User: The target is the sulfur carrier protein ThiS from a Pseudomonadota bacterium.

Target sequence: MITVKVNDEAVEVRGNCSIADALILWGYRSVSIAVAINNEFVPRSTYGQHILLANDCVDIVTPVQGG

Starting nanobody, numbered sequentially: QVQLVESGGGSVQAGGSLRLSCAASGNTGSIFFYGWFRQAPGKEREGVAALDVNKGKTYYADSVKGRFTVSLDNAKNTVYLQMNSLKPEDTALYYCAAEVDIGPDSTRSADESEYWGQGTQVTVSA

Backbone model:
């Protein structure tokens, strides 16, 4: 298990966990999100290859709620 | 449904400044996040700067923090990247990207929610 920060809160994930895997585990089912890791915007095409590392700061950005 | 057009690239000596622009058109009201990427020859693309449209929060890679500033003129649907104190290692093709709100529970994926410009070249001479 490794610890990362997701929107400033500590969360544990398995080692060798991709962004794509983590989003599923964290319950993000909408495709209307953006991800930044350690202040770097991450392209959606790379979610399956980008492996989370201990102490990564993950920011998940969602649109403002509308209807 | 969104098109992004970058401009402002060019050649400059180390220590110089450039300002990139990314003009968005189409369904721009649904854009909630803008990003700048770069790719140097022989390297993978890396995120440079980004902006949360609604909260105004900005993100910067450590390598550019303090030198680059991202900003948005939402009335013109144009995002800017001000690059100061440029270094030869900043030489790259710079891309603008946007994330679009396509609604909840869509089964259609990234090619409908993420759009990219064609890029603008920045070259920094020693």
């Amino acid at each position: 298990m490794i610890t990362v920060k997701v929107n400033d809160e500590a969360v544990e994930v398995r080692g060798n966990c991709s962004i794509a895997d983590a989003l599923i585990l964290w319950g993000y089912r909408s495709v209307s999100i953006a991800v930044a890791i350690n202040n770097e915007f991450v392209p959606r095409s790379t979610y399956g290859q980008h492996i989370l590392l201990a102490n990564d700061c993950v920011d998940i950005v969602t649109p403002v709620q509308g209807g | 449904q969104v098109q992004l057009v970058e401009s402002g690239g060019g050649s400059v000596q180390a220590g110089g400044s450039l300002r990139l622009s990314c003009a968005a058109s189409g369904n721009t009201g649904s854009i909630f996040f803008y990003g700048w990427f770069r790719q140097a020859p022989g390297k993978e693309r890396e995120g440079v700067a980004a902006l949360d449209v609604n909260k105004g929060k900005t993100y910067y890679a450590d390598s550019v923090k303090g030198r680059f500033t991202v900003s948005l003129d939402n009335a013109k649907n144009t995002v800017y990247l001000q690059m100061n104190s440029l270094k030869p290692e900043d030489t790259a093709l710079y891309y603008c990207a946007a994330e679009v709100d396509i609604g909840p529970d869509s089964t259609r994926s990234a090619d409908e929610s993420e759009y990219w410009g064609q890029g603008t070249q920045v070259t920094v001479s020693a």

All structures and effects discussed here come from prediction, not measurement, and real binding may differ.

The first mutant combines F33Y, Y59K and E114L. The binder's Phe33 touches target Ala34, Phe41 and Val61, its Tyr59 meets target Ala36, Asn39 and Asp59, and its Glu114 hydrogen-bonds to the backbone of target Arg44. What happens?

Reply: Predicted binding is much weaker. The mutant has no reliable placement on the target, so the contacts cannot show which swap is responsible.

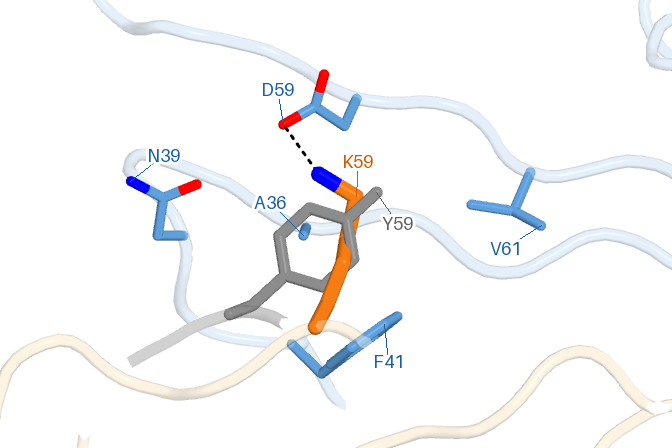
Y59K near target Ala36, Asn39 and Asp59, with the old side chain gray, the new one orange and target residues blue. These views use one predicted model apiece and draw its polar contacts as dashes; some don't hold up in repeat predictions, and the text doesn't count them.

User: What about G103Y with E114L? Binder Gly103 only grazes target Ser32, while Glu114 lies against target Arg44.

Reply: The pair is expected to hurt, and the binding position becomes uncertain. Leucine cannot make a side-chain hydrogen bond as glutamate can, which may contribute.

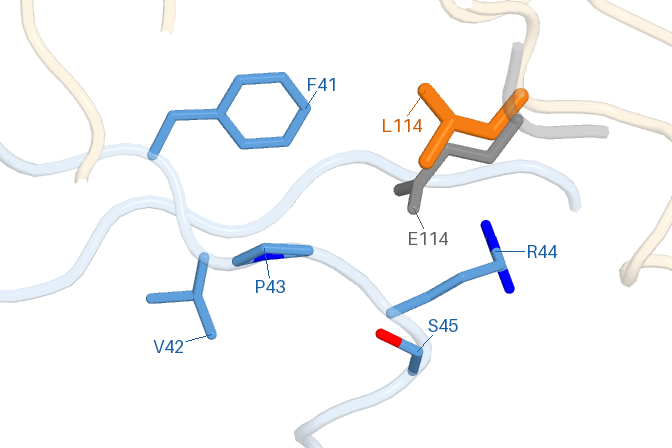
E114L beside target Pro43, Arg44 and Ser45.

User: And Y59F with E114W, at the binder positions facing target Asn39 and Arg44, respectively?

Reply: This is predicted to impair binding severely, with no dependable pose. Each swap removes side-chain oxygen, but their effects cannot be separated. The starting design remains the current lead.

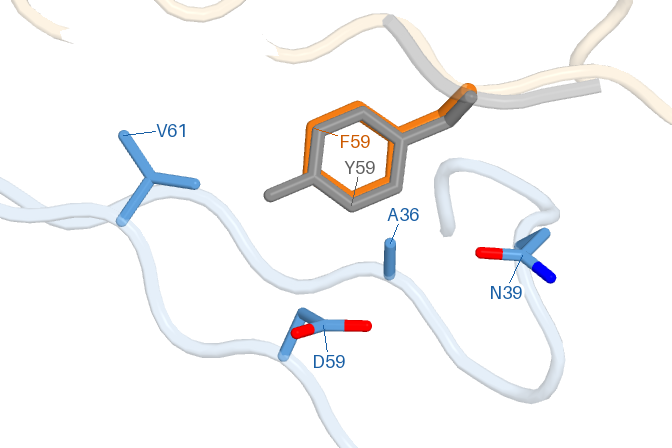
Y59F near target Ala36, Asn39 and Asp59.

User: How do F32Y and G103D fare? Binder Phe32 rests on target Ser32, Ile33, Val61, Thr62 and Pro63, and Gly103 brushes target Ser32.

Reply: Predicted binding is weaker. Binder Tyr32 keeps those neighbors and adds a hydrogen bond to the backbone of target Ile33, while Asp103 makes no lasting contact. These contacts do not explain the decline.

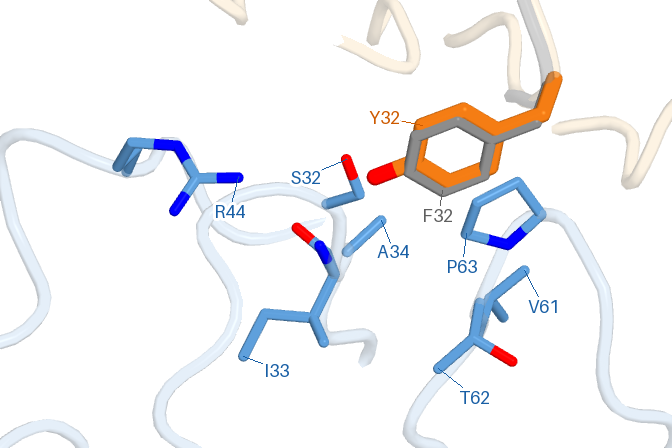
F32Y among target Ser32, Ile33, Val61 and Pro63.

User: Suppose the swaps are F32W, G35L and D52K. Binder Phe32 covers that same patch, Gly35 hardly reaches target Phe41, and Asp52 touches target Val61.

Reply: Together they are predicted to improve binding greatly, making this the current lead. Binder Trp32 extends to target Ala34, Leu35 settles against target Phe41, and Lys52 touches target Pro63 and hydrogen-bonds to the backbone of target Thr62.

Elsewhere, binder Gly47 gains a backbone hydrogen bond with target Phe41, and binder Tyr59 leaves target Ala36 and Asn39 for that ring. Binder Lys57 loses its salt bridge to target Asp59, and binder Glu46 comes near the like-charged target Glu40. Fuller coverage of nonpolar surface probably outweighs these costs, though no single swap can be credited.

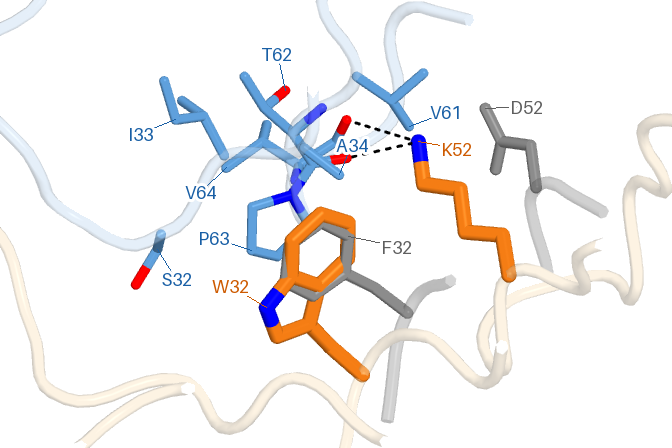
F32W and D52K with target Ile33, Ala34, Thr62 and Pro63.

User: On that lead, what do L35F and S113V do? Binder Leu35 contacts target Phe41, and Ser113 hydrogen-bonds to target Arg44.

Reply: They are expected to hurt badly, and no convincing pose emerges. Phenylalanine may crowd the target's ring, and valine lacks serine's hydroxyl.

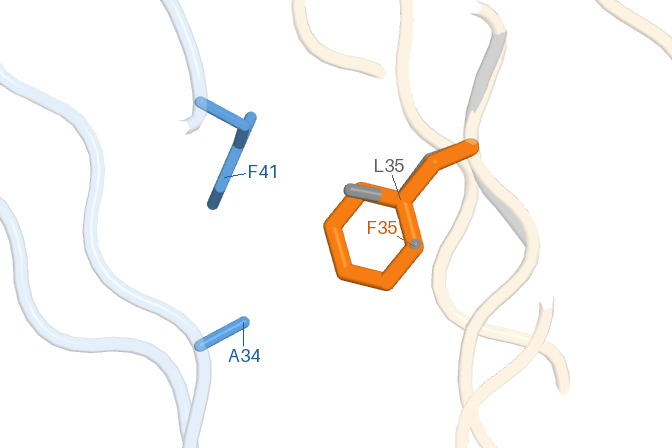
L35F, overlaid on the lead's pose, with target Ala34 and Phe41.

User: How about E99R and G103Q? Binder Glu99 forms a salt bridge with target Arg44, and Gly103 skims target Ser30 and Ser32.

Reply: Predicted binding falls sharply, and the placement is unreliable. Replacing the salt bridge with two facing positive charges is a plausible cause.

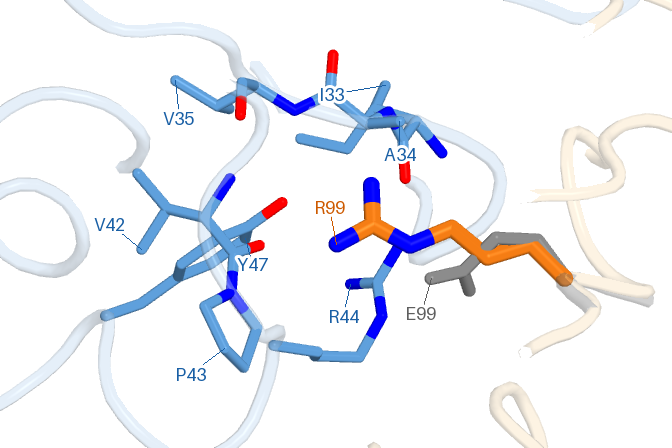
E99R, overlaid on the lead's pose, near target Pro43 and Arg44.

User: Take L35I and E99D, at the binder residues meeting target Phe41 and Arg44, respectively.

Reply: Though chemically conservative, these are predicted to impair binding greatly, leaving no trustworthy pose. Aspartate may be too short for the salt bridge, or isoleucine may branch too near the backbone to fit.

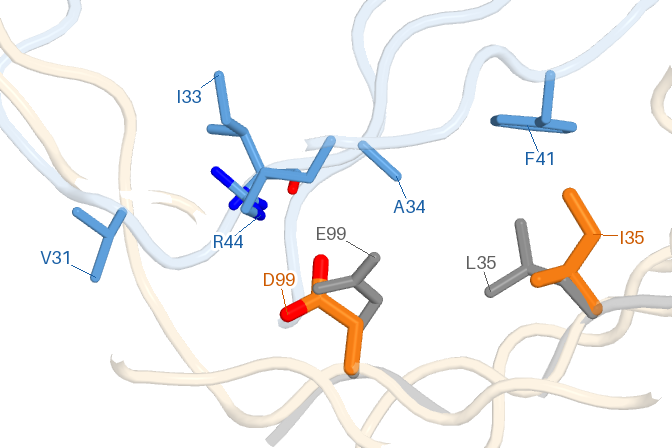
E99D and L35I, overlaid on the lead's pose, with target Phe41 and Arg44.

User: What of F33L and D101V? Binder Phe33 touches target Ala34, Phe41 and Val61, and Asp101 hydrogen-bonds to target Ser32.

Reply: Predicted binding is stronger, and this becomes the current lead. Binder Leu33 retains only target Phe41, while Val101 lightly brushes target Ser32 and Pro63. The thinner contacts do not explain the gain, although removing a charge near nonpolar surface might help.

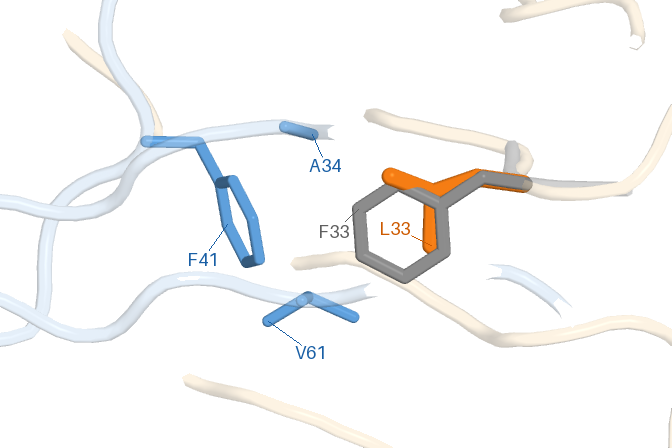
F33L with target Ala34, Phe41 and Val61.

User: And V101L with I102Y? Binder Val101 just reaches target Ser32 and Pro63, and the backbone of Ile102 hydrogen-bonds to target Ser32.

Reply: These are expected to help, and both carry into the current lead. Binder Leu101 now rests on target Pro63. Binder Tyr102 keeps the backbone bond, lies against target Val31, Ser32 and Arg44, and hydrogen-bonds to that arginine and to the backbone of target Val31 and Ile33. A ring tipped with a hydroxyl seems suited to this partly polar site, though the leucine may share the credit.

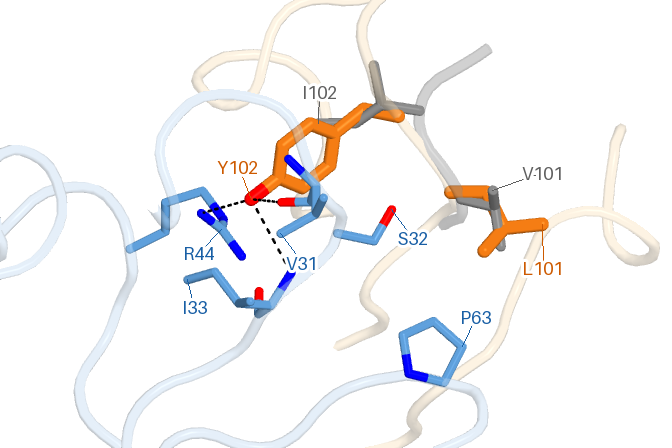
I102Y and V101L with target Val31, Ser32, Ile33, Arg44 and Pro63.

User: What happens with K57Y and E114D? Binder Lys57 grazes target Gly67, while Glu114 touches target Pro43 and Arg44 and bonds to the arginine's backbone.

Reply: Predicted binding is far weaker, with no settled pose. Aspartate preserves the charge but may lack the reach, and the tyrosine's part is unknown.

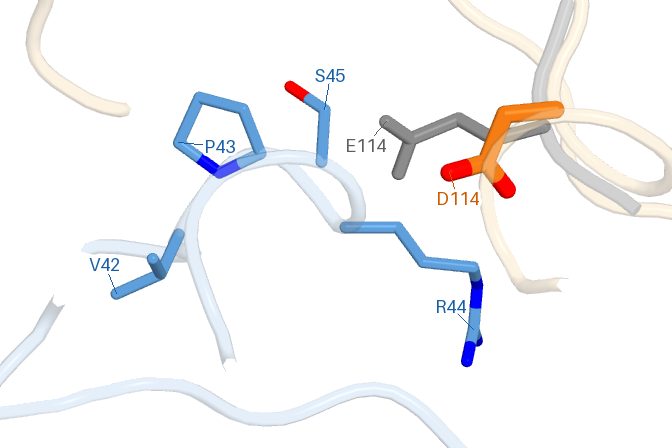
E114D, overlaid on the lead's pose, beside target Pro43 and Arg44.

User: Consider W32I and L101F. Binder Trp32 spans target Ser32 to Ala34 and Val61 to Pro63, and Leu101 also meets that proline.

Reply: The pair is expected to hurt considerably, and the binder cannot be placed reliably. Isoleucine probably covers too little of this broad patch, and a ring next door may not compensate.

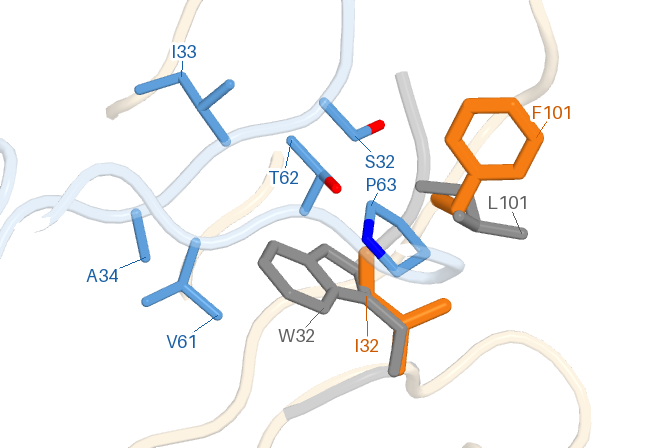
W32I and L101F, overlaid on the lead's pose, with target Ile33, Val61 and Pro63.

User: How do Y59D and P104L compare? Binder Tyr59 sits against target Phe41 and Val61, and Pro104 against target Ser30.

Reply: They are predicted to impair binding heavily, and the pose is uncertain. Aspartate brings charge to a nonpolar spot, while losing proline may loosen the binder's CDR3 loop.

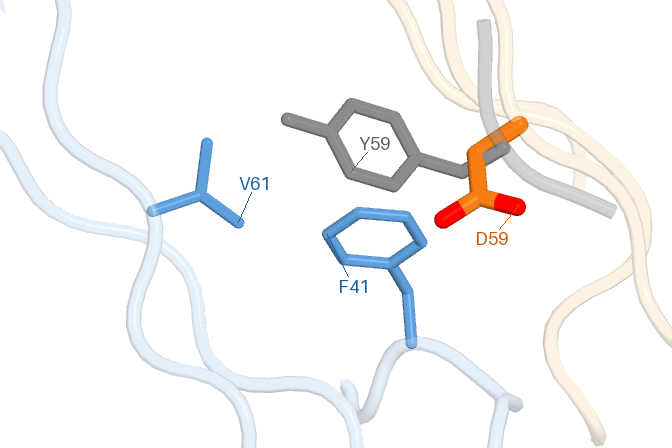
Y59D with target Phe41 and Val61.

User: What about L33P, E99D and Y102D? Binder Leu33 touches target Phe41, Glu99 pairs with target Arg44, and Tyr102 bridges that arginine and target Val31 to Ile33.

Reply: Predicted binding drops steeply, with no credible pose. Proline could distort the backbone, and either aspartate could fall short of its partners.

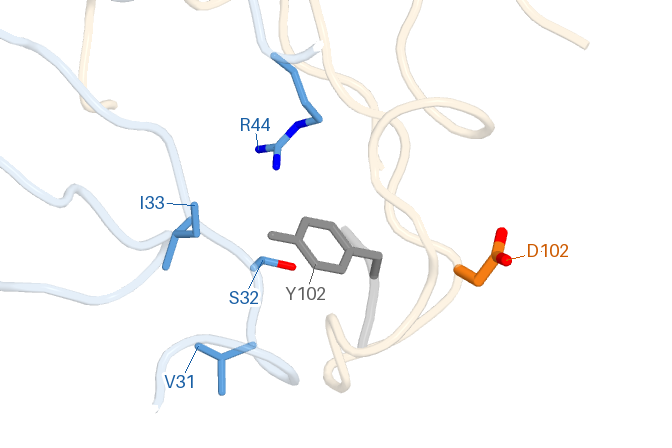
Y102D, overlaid on the lead's pose, with target Val31, Ser32, Ile33 and Arg44.

User: Suppose W32F and Y102I restore the starting residues. Binder Trp32 covers the patch including target Ala34 and Val61, and Tyr102 links target Val31 to Arg44.

Reply: That is expected to hurt a great deal. The pose shifts, binder Phe32 misses target Ala34 and Val61, and Ile102 keeps only its backbone bond to target Ser32. Binder Ala61 also leaves target Glu40. The larger aromatics appear to steady the interface, at least jointly.

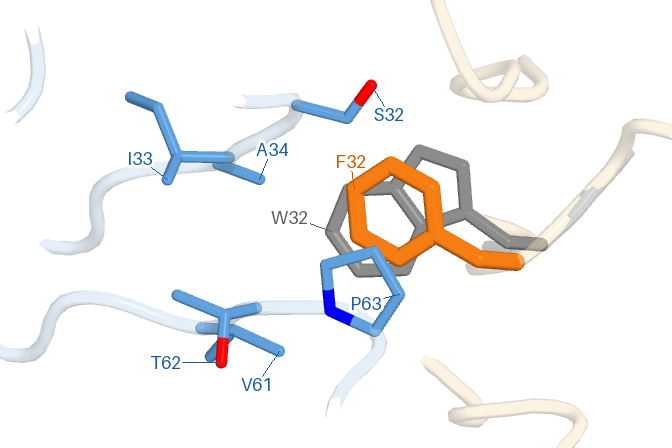
W32F with target Ile33, Ala34, Val61 and Pro63.

User: And W32F with L101D, where both outgoing binder residues touch target Pro63?

Reply: Predicted binding is much weaker. Binder Phe32 loses target Ala34, while Asp101 stays on target Pro63 and hydrogen-bonds to target Ser32. Binder Tyr102 loses its hold on target Val31 and its packing against target Ser32, and binder Ala110 meets that valine instead. The swaps seem to unsettle a neighbor, at a cost the added bond does not repay.

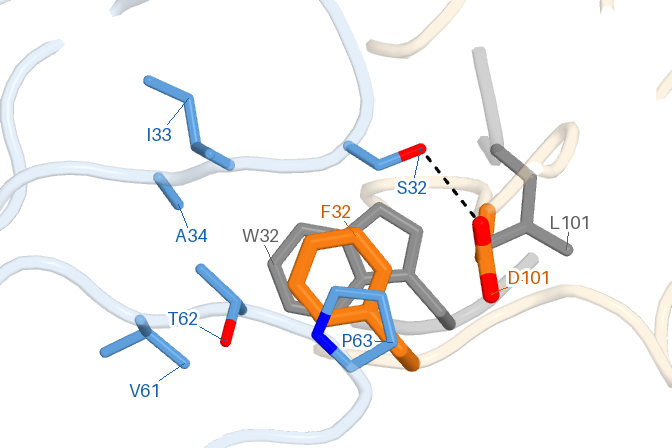
W32F and L101D with target Ser32, Ala34 and Pro63.

User: What do L101K, Y102F and E114W do? Binder Leu101 touches target Pro63, and both Tyr102 and Glu114 hydrogen-bond with target Arg44.

Reply: They are predicted to impair binding severely, leaving the placement unresolved. Losing the hydroxyl and carboxylate around the arginine may matter, as may the added positive charge.

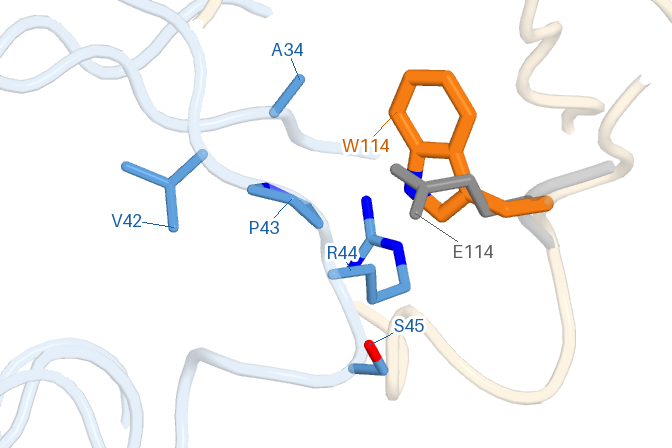
E114W, overlaid on the lead's pose, beside target Pro43, Arg44 and Ser45.

User: How about N54Y, Y59V and V100Y? Binder Asn54 brushes target Pro63, Tyr59 contacts target Phe41 and Val61, and Val100 grazes target Ser32.

Reply: Predicted binding is far weaker, without a dependable pose. Valine may leave a gap, or the added rings may not fit.

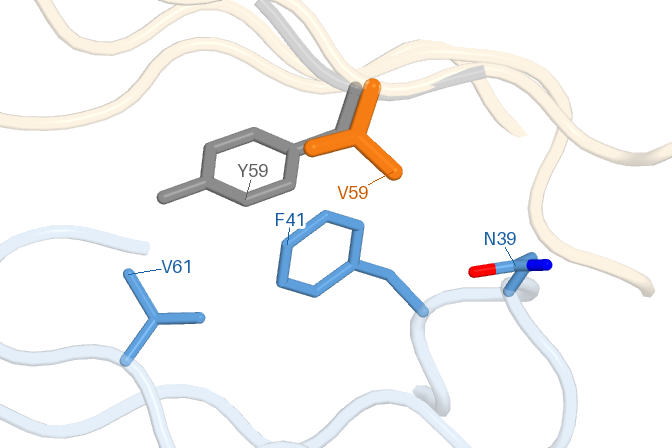
Y59V near target Asn39, Phe41 and Val61.

User: And E99Y with A110E? Binder Glu99 makes the salt bridge to target Arg44, which Ala110 only skims.

Reply: These are expected to hurt substantially. Binder Tyr99 touches target Ala34 and Arg44 but cannot form a salt bridge, and Glu110 meets target Val31 instead of replacing it. Binder Trp32, Leu33 and Lys52 lose contact with target Ala34, Phe41 and Pro63, respectively, suggesting wider disruption.

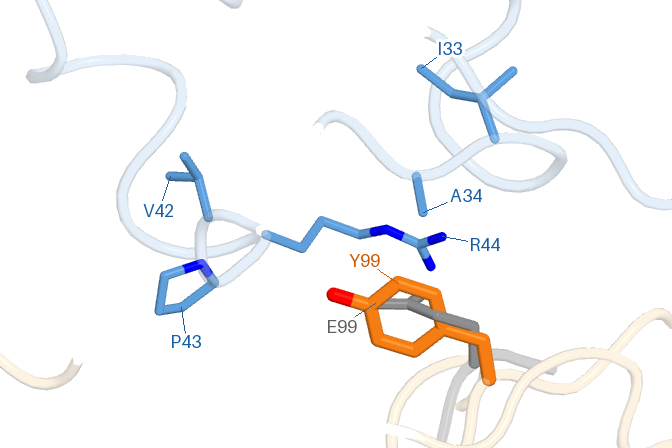
E99Y with target Ala34, Pro43 and Arg44.

User: Which design is best overall, and what does this target want?

Reply: The best carries F32W, F33L, G35L, D52K, D101L and I102Y. Its predicted binding is much stronger than the starting design's, and its interface is modelled with confidence.

Its sequence: QVQLVESGGGSVQAGGSLRLSCAASGNTGSIWLYLWFRQAPGKEREGVAALKVNKGKTYYADSVKGRFTVSLDNAKNTVYLQMNSLKPEDTALYYCAAEVLYGPDSTRSADESEYWGQGTQVTVSA

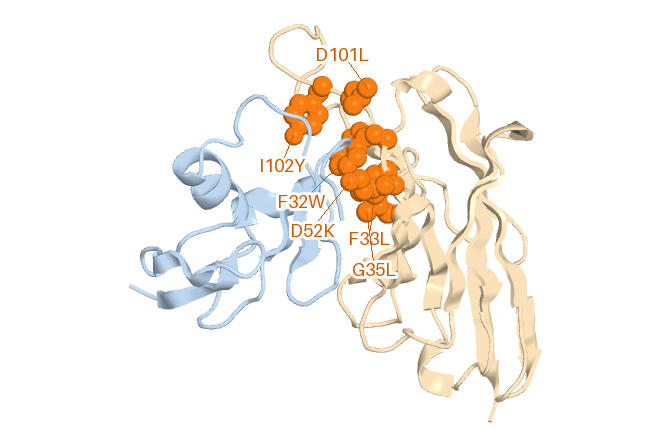
The final complex, target pale blue and binder pale orange, with side chains that differ from the start as orange spheres.

The predictions favor broad nonpolar cover around target Ala34, Val61 and Pro63, supplied by tryptophan at binder position 32 and leucine at 101, with lysine at 52 reaching the nearby target backbone. Around target Phe41, they favor binder leucines at 33 and 35 and tyrosine at 59, alongside framework Phe37 and the Gly47 backbone.

Target Arg44 appears to want polar partners with the right reach: binder glutamates at 99 and 114, serine at 113, and tyrosine at 102, which also bonds to the target backbone at Val31 and Ile33.

The predictions discourage shrinking binder Trp32 or Tyr102, replacing Leu35 or Tyr59, putting charge at 101, and shortening or removing either glutamate. Every mutant combines swaps, so these preferences for individual positions remain inferences.